The starting design was a 73-residue minibinder that laid its third strand alongside a strand of its target, an AMP-binding protein from Enterobacteriaceae.

Target sequence, possibly a single domain of the protein: DPRTSARLIQRHRVSVVHFVPSMLNLFVEYLEMKQDPRLTASLRLVFSSGEKLTVHSVARFYQSVAQGDLINLYGPTEAAIDVSH

Starting design: QILLNLLKEAKIEGIKIEEAGDFIMFSYDDDDDDDDGPLYLILFGGVSEEEAAIIVATFIAIVKEKKEKKKKQ

Backbone model:
């Protein structure tokens, strides 16, 4: 439930979170609907695992999440900690 | 195994590990007066042990970085 996940992230000021790709997509869709950057203001890293992420999904993540980097554990993204700029 | 070793390392670093229904929470909260606040990791179900090990290891590295930042004060 992406609403519950967002509440936990905001309430506890979660720094690192993991979602399977299906949950990540739902979470991003929820963030796009709410358009409230406070929900993700504390995040530093978001892990996604189990399936490959598309370029589209990565773009949606960075457009919706206030801050933090997305790391895909399934793909060859060992440089994901490098903030890419 | 690798994950078990990482859990032991987390406890040595002062990271609390709590199970809460469908997820596991890791937290690090020092008593110092820094403005960064506590660090939290939430693992939802559905990860393999190998994936969990990578995530936990990364969180431990973040905690260690926070500790090194305070030593340089």
């Amino acid at each position: 439930d992406p609403r519950t996940s967002a509440r936990l992230i905001q309430r506890h000021r979660v720094s690192v979170v993991h979602f399977v790709p299906s949950m990540l997509n739902l979470f991003v869709e929820y963030l796009e609907m709410k358009q409230d950057p406070r929900l993700t203001a504390s995040l530093r890293l978001v892990f996604s695992s189990g399936e490959k992420l598309t370029v589209h999904s990565v773009a949606r993540f960075y457009q919706s999440v206030a801050q933090g980097d997305l790391i895909n554990l399934y793909g060859p993204t060992e440089a994901a900690i490098d903030v890419s700029h | 195994q690798i994950l078990l070793n990482l859990l032991k390392e987390a406890k040595i670093e002062g990271i609390k590990i709590e199970e809460a229904g469908d997820f596991i929470m890791f937290s690090y909260d020092d008593d110092d007066d820094d403005d960064d606040g506590p660090l939290y990791l939430i693992l939802f179900g559905g990860v393999s042990e190998e994936e969990a090990a990578i995530i936990v290891a990364t969180f431990i590295a973040i905690v260690k970085e926070k500790k090194e930042k305070k030593k340089k004060q």

On the binder's strand, Tyr40 and Ile42 formed backbone hydrogen bonds along target Ser15 and Val16, while Leu41 rested on target Val16 and Phe44 on target Phe19. Binder Phe23, from the second strand, reached Leu8 on a target helix. The binder's second helix covered the target's sheet, setting Glu51, Ile54, Ile55, Thr58 and Phe59 against a surface formed by target Val16, His18, Phe47, Ser49 and Leu73. All structures and binding outcomes described here were computed, and none was measured in an experiment.

## Candidate 1

F23Y/L41P/V47Q/I54A was predicted to bind more loosely than the starting design, which remained the incumbent. The replaced residues had touched target Leu8, Val16, His18 and Leu73, respectively, and the candidate could not be placed reliably. Proline at binder position 41 was a plausible culprit, since it lacks an amide hydrogen and distorts strands, but lost hydrophobic packing at the other sites may also have counted.

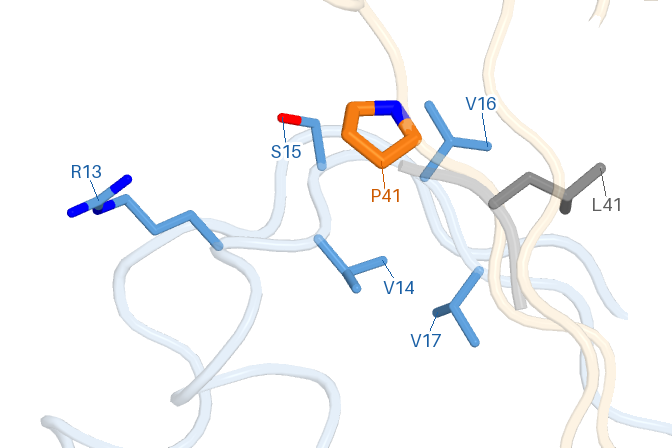
L41P beside target Arg13 to Val17, with the old side chain gray, the new one orange and target residues blue. Each close-up shows one of several predicted models, with close polar atoms joined by dashes; some don't hold up in repeat predictions, and the text doesn't count them.

## Candidate 2

The F23L/L39D/I42M candidate looked, in prediction, neither better nor worse than the incumbent, and was set aside. Binder Leu23 lost the contact with target Leu8, while Asp39 only grazed target Ser15, as leucine had. Binder Met42 preserved the packing against target Leu8 and Val14 and added a backbone hydrogen bond to target His18. A small loss and a small gain may have cancelled.

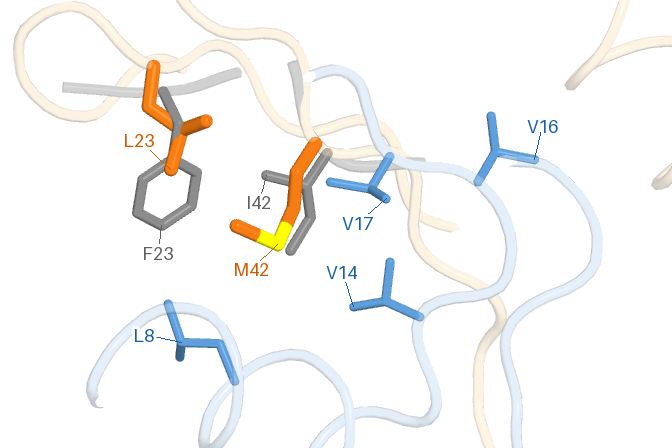
I42M and F23L with target Leu8, Val14, Val16 and Val17.

## Candidate 3

The computed binding call for Y40Q/L41I/I42L/F44L was a loss. These changes rewrote most of the binder's pairing strand, removing the rings that had met target His12, Val14 and Phe19, and no dependable binding mode emerged. Although strands pair through their backbones, the result suggested that this pairing also needed well-fitted side chains.

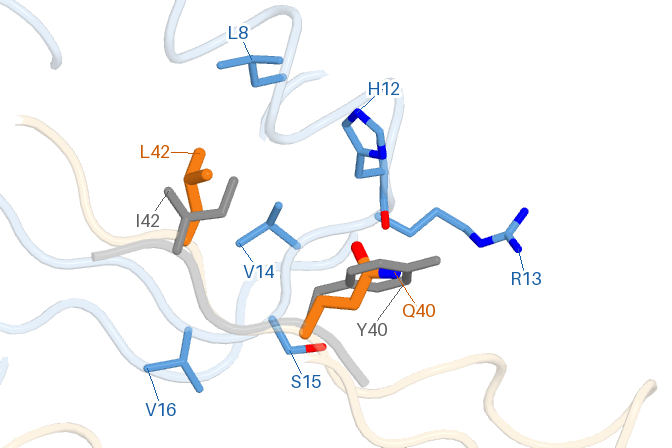
I42L and Y40Q near target Leu8 and His12 to Val16.

## Candidate 4

Had L39F/I42F/E51I gone ahead, the incumbent was expected to remain the better binder. Binder Leu39 had been marginal, but Ile42 had fitted against target Leu8 and Val14, and Glu51 had hydrogen-bonded to target Ser49 and the Gly50 backbone. The new placement was uncertain, so crowding by the ring at position 42 was only one possible explanation.

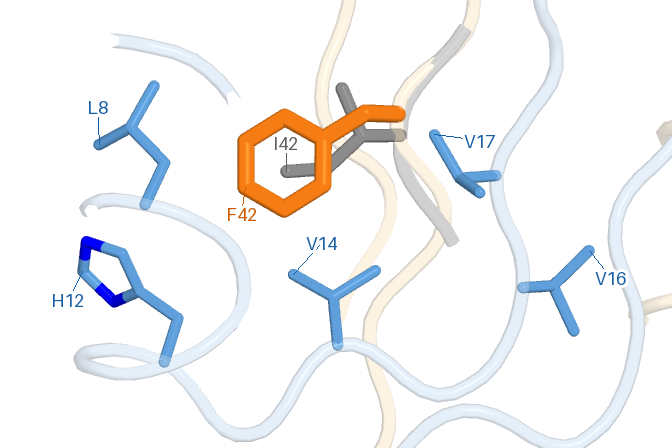
I42F among target Leu8, His12, Val14, Val16 and Val17.

## Candidate 5

Following G46P/E51S/V63I, predicted binding was greatly enhanced, and this candidate became the incumbent. In the loop after the pairing strand, binder Pro46 settled on target Val20, which glycine had only brushed. Binder Ser51 gave up the glutamate's hydrogen bonds, and position 63 stayed clear of the target. Elsewhere, the backbone of binder Phe44 gained hydrogen bonds to target His18, while binder Phe59 drew back from target Val16.

Proline may have stiffened the loop, and the smaller serine may have allowed the strands to pair further. The changes arrived together, however, and none could be credited alone.

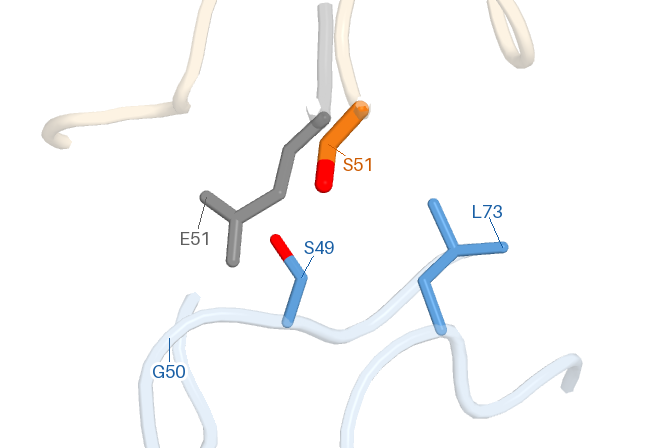
E51S beside target Ser49, Gly50 and Leu73.

## Candidate 6

G37E was predicted to bind on par with the incumbent and was not retained. The binder's loop glycine had made no lasting contact, whereas glutamate lay against target Arg13 and formed a salt bridge. Exposed ion pairs often yield little, because both charges must shed water and lose mobility, and that may have applied here.

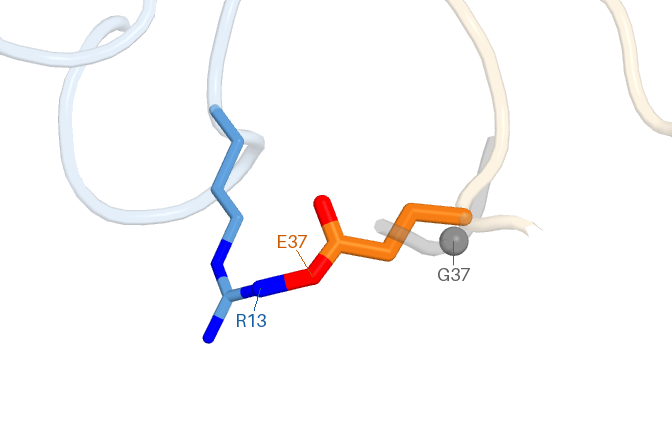
G37E with target Arg13.

## Candidate 7

In the model, Y40F/L41I looked like a worse binder than the incumbent. Binder Phe40 kept the tyrosine's backbone hydrogen bonds and its packing against target His12 and Val14, and binder Ile41 still met target Val16. The contacts therefore did not explain the decline, though the missing hydroxyl or the altered branching may have mattered.

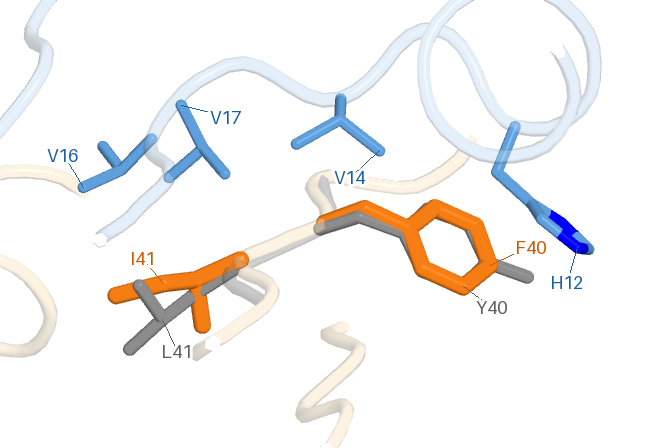
Y40F and L41I against target His12, Val14, Val16 and Val17.

## Candidate 8

For L41T/F44N, the predicted result was a large loss of binding. In the incumbent, binder Phe44 nestled among target Ser5, Leu8, Val17 and Phe19, and binder Leu41 covered target Val16. With small polar residues at both sites, no trustworthy complex was obtained. Asparagine and threonine probably could not replace the nonpolar surface buried on the two faces of the strand.

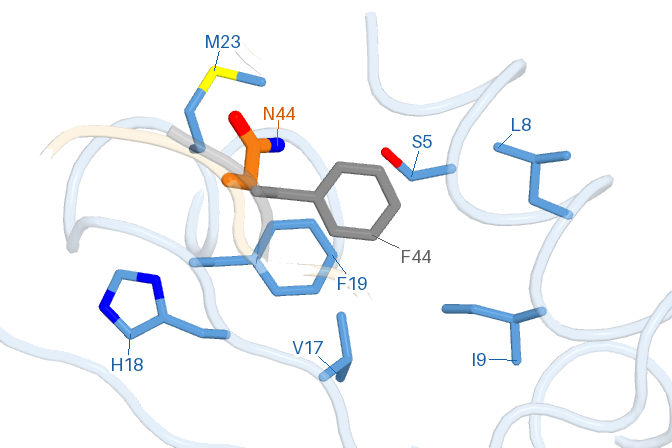
F44N amid target Ser5, Leu8, Ile9, Val17 and Phe19.

## Candidate 9

With I2R in place, the incumbent was expected merely to be matched, and it stood unchanged. Position 2 lay in the binder's first helix, where neither isoleucine nor arginine engaged the target consistently, in keeping with a neutral result.

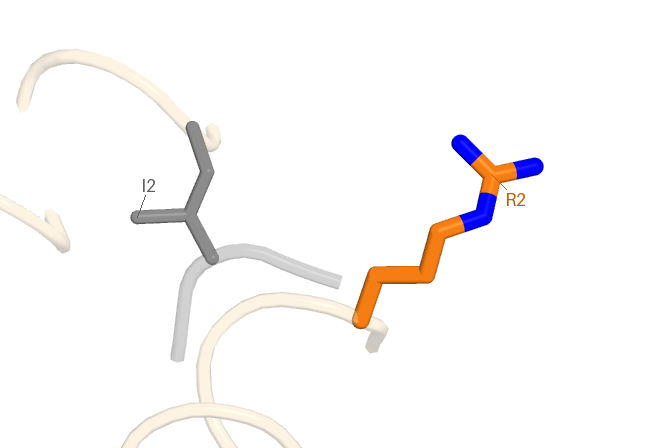
I2R, with the old binder laid onto the new pose and no target residue near enough to draw.

## Candidate 10

After I42Q/L43M/F44Y/F59S, modelled binding was sharply reduced, and the binder's position became uncertain. Binder Leu43 and Phe59 had only skimmed the target, but Ile42 had leaned on target Val14 and Phe44 had filled the pocket beside target Phe19. Bringing an amide and a hydroxyl into these largely nonpolar sites was a likely cost, although neither change was tested alone.

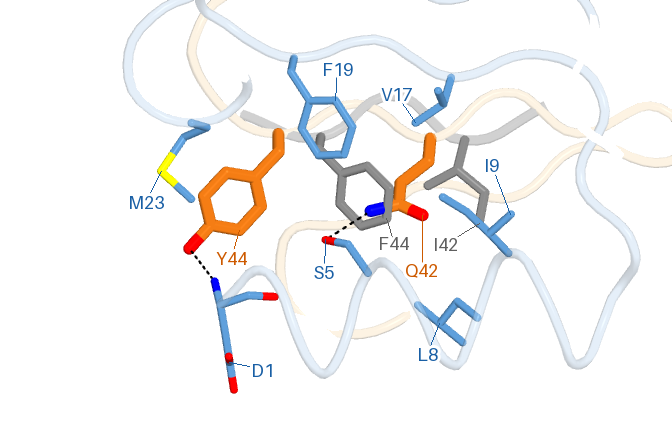
F44Y and I42Q near target Ser5, Leu8, Ile9, Val17 and Phe19.

## Candidate 11

I2R/T58H was predicted to bind more tightly than the incumbent, and both changes were carried forward. On the binder's second helix, Thr58 had touched only target Phe47, whereas His58 reached target Leu45 as well. Binder Arg2 again had no regular partner. Because I2R alone had been neutral, the gain pointed to the histidine, whose flat ring presumably covered more of the target's hydrophobic sheet.

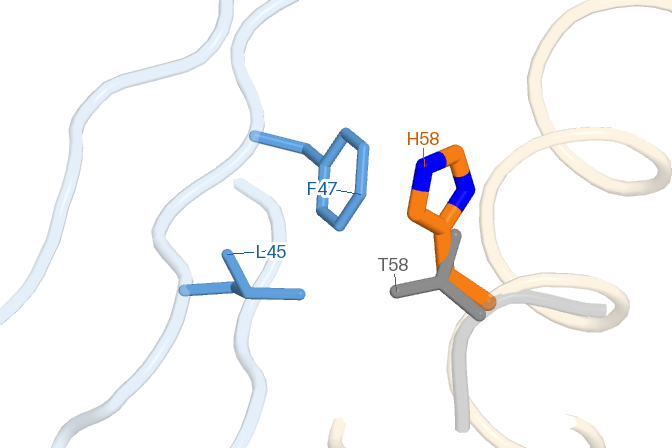
T58H against target Leu45 and Phe47.

## Candidate 12

The L6V candidate looked like a better binder in prediction and replaced the incumbent. Neither leucine nor valine at this site in the binder's first helix held a contact with the target, so the interface offered no explanation. An adjustment in the binder's own packing was possible.

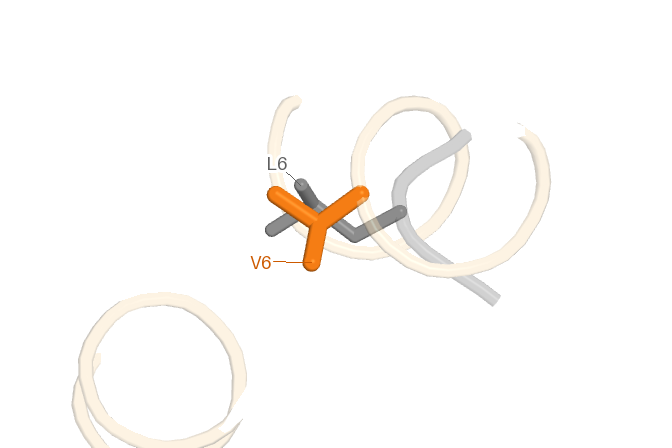
L6V, with no target residue close enough to be shown.

## Candidate 13

The computed verdict on I24T/D34P/G37E/E50A was a gain in binding, and the whole set was kept. Binder Glu37 formed a salt bridge with target Arg13, which glycine had scarcely reached. Binder positions 24 in the second strand, 34 in the loop and 50 in the second helix had no persistent target contact before or after. The same bridge had brought no benefit in candidate 6, so the gain may have depended on the accompanying changes, perhaps through a loop steadied by proline.

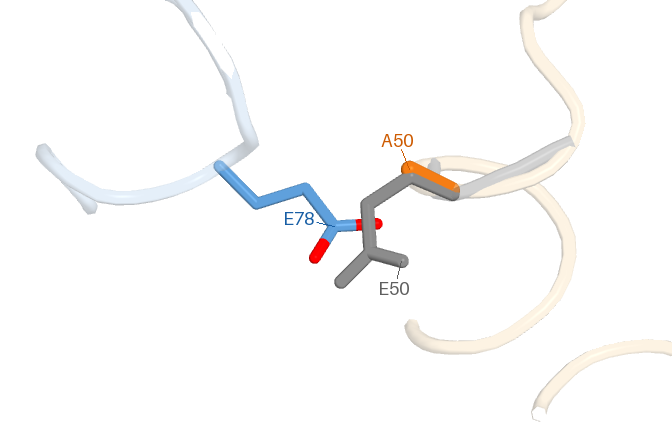
E50A with target Glu78.

## Candidate 14

Had S51V/I55V been adopted, the incumbent would have been the stronger predicted binder. Binder Val51 sat more closely on target Ser49 than serine had, but Val55 retained only target Phe47, where isoleucine had also spanned His18 and Leu73. Binder Leu43 and Pro46 lost their packing against target His18 and Val20, respectively, and binder Phe44 lost a hydrogen bond to that histidine. Changes on the helix thus appeared to unsettle the strand and loop too.

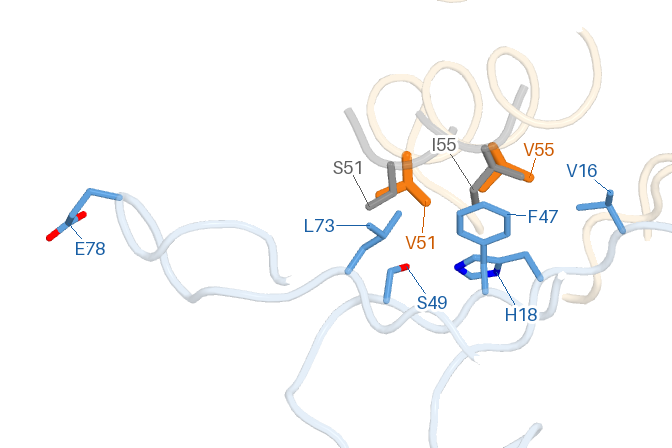
I55V and S51V facing target His18, Phe47, Ser49 and Leu73.

## Candidate 15

Following E37P/I62Y, computed binding was reduced. Binder Pro37 abolished the salt bridge with target Arg13, while Tyr62, on the second helix, kept the isoleucine's contact with target Arg44 and extended to target Ser15. The lost charge pair, a constrained loop or the bulkier ring could each have outweighed the added contact.

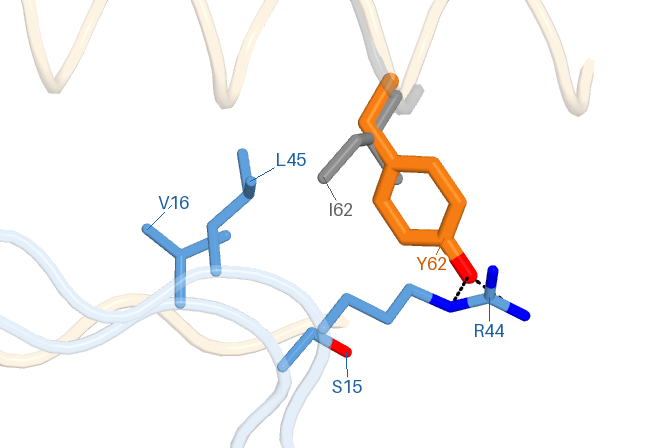
I62Y near target Ser15, Val16, Arg44 and Leu45.

## Candidate 16

F23L/A50I was predicted to be a looser binder than the incumbent. Binder Leu23 hardly reached target Leu8, on which the phenylalanine had rested, and position 50 remained out of contact. F23L had been tolerated in candidate 2, where Met42 may have compensated, so the loss could not be assigned between the missing ring and the larger, branched residue in the helix.

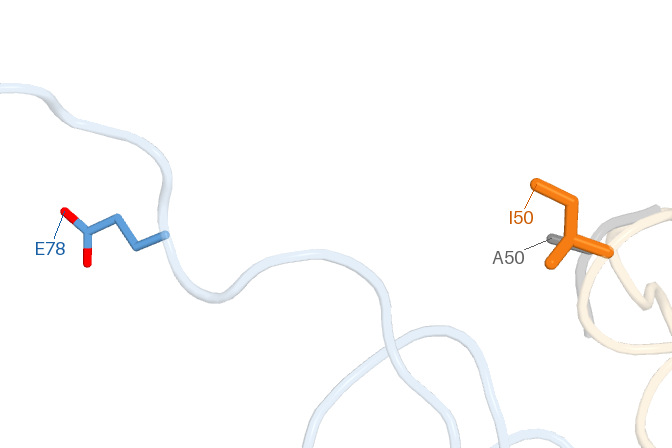
A50I with target Glu78.

## Candidate 17

As modelled, R2Q/L41Y/I42F/H58K looked like a far worse binder than the incumbent, with no credible docked arrangement. Binder Arg2 had merely brushed target Glu78, but Leu41 and Ile42 had fitted against target Val16 and Val14, and His58 against target Leu45 and Phe47. Aromatic rings may have overfilled the strand's sites, while lysine would have brought a charge to a hydrophobic patch.

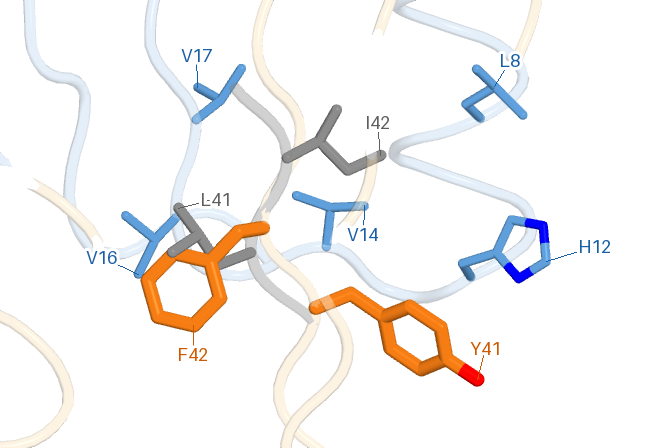
L41Y and I42F beside target Leu8, His12, Val14, Val16 and Val17.

## Candidate 18

The predicted binding call for D31P/K69R was a gain, and both changes were retained. Neither binder position, 31 in the acidic loop or 69 late in the second helix, had a stable target contact in either form. The contacts left the gain unexplained, although proline might have limited the loop's flexibility.

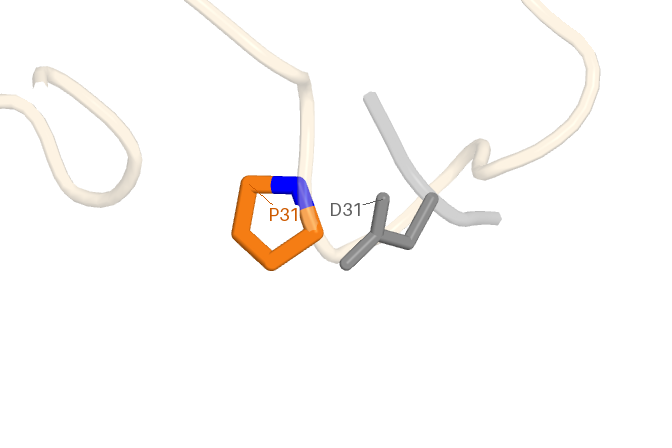
D31P, with the old binder superposed on the new pose and no target residue within drawing range.

## The resulting design

Candidate 18 was the best design overall, with a confidently modelled interface and far better predicted binding than the start. It carried I2R/L6V/I24T/D31P/D34P/G37E/G46P/E50A/E51S/T58H/V63I/K69R.

Final design: QRLLNVLKEAKIEGIKIEEAGDFTMFSYDDPDDPDDEPLYLILFGPVSEASAAIIVAHFIAIIKEKKERKKKQ

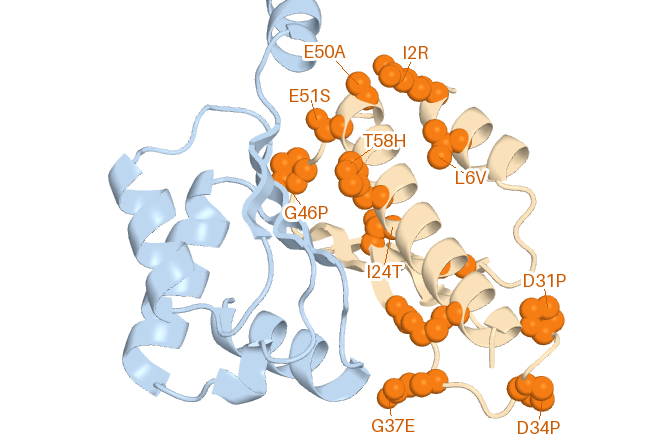
The whole final complex, with the target pale blue, the binder pale orange and side chains that differ from the start as orange spheres.

The predictions favored a binder strand paired with the target from Ser15 to His18. It carried tyrosine at 40 against target His12 and Val14, leucine at 41 on target Val16, isoleucine or possibly methionine at 42, and phenylalanine at 44 in the pocket of target Ser5, Leu8, Ile9, Val17 and Phe19. Binder Phe23 added cover for target Leu8.

Around that strand, they favored binder Pro46 on target Val20 together with a small serine at 51, isoleucines at 54 and 55 over the target's sheet, and histidine at 58 across target Leu45 and Phe47. Binder Glu37 and Glu65 paired with target Arg13 and Arg44, though neither bridge was shown to help alone. Away from the interface, valine at 6 helped, and loop prolines accompanied further gains.

The predictions disfavored combinations that put proline, polar residues or aromatic rings at binder positions 41 and 42, replaced Tyr40 or Phe44, or shortened Ile55. Since those changes came in groups, the evidence spoke most firmly for preserving the paired strand and its close hydrophobic packing as a whole.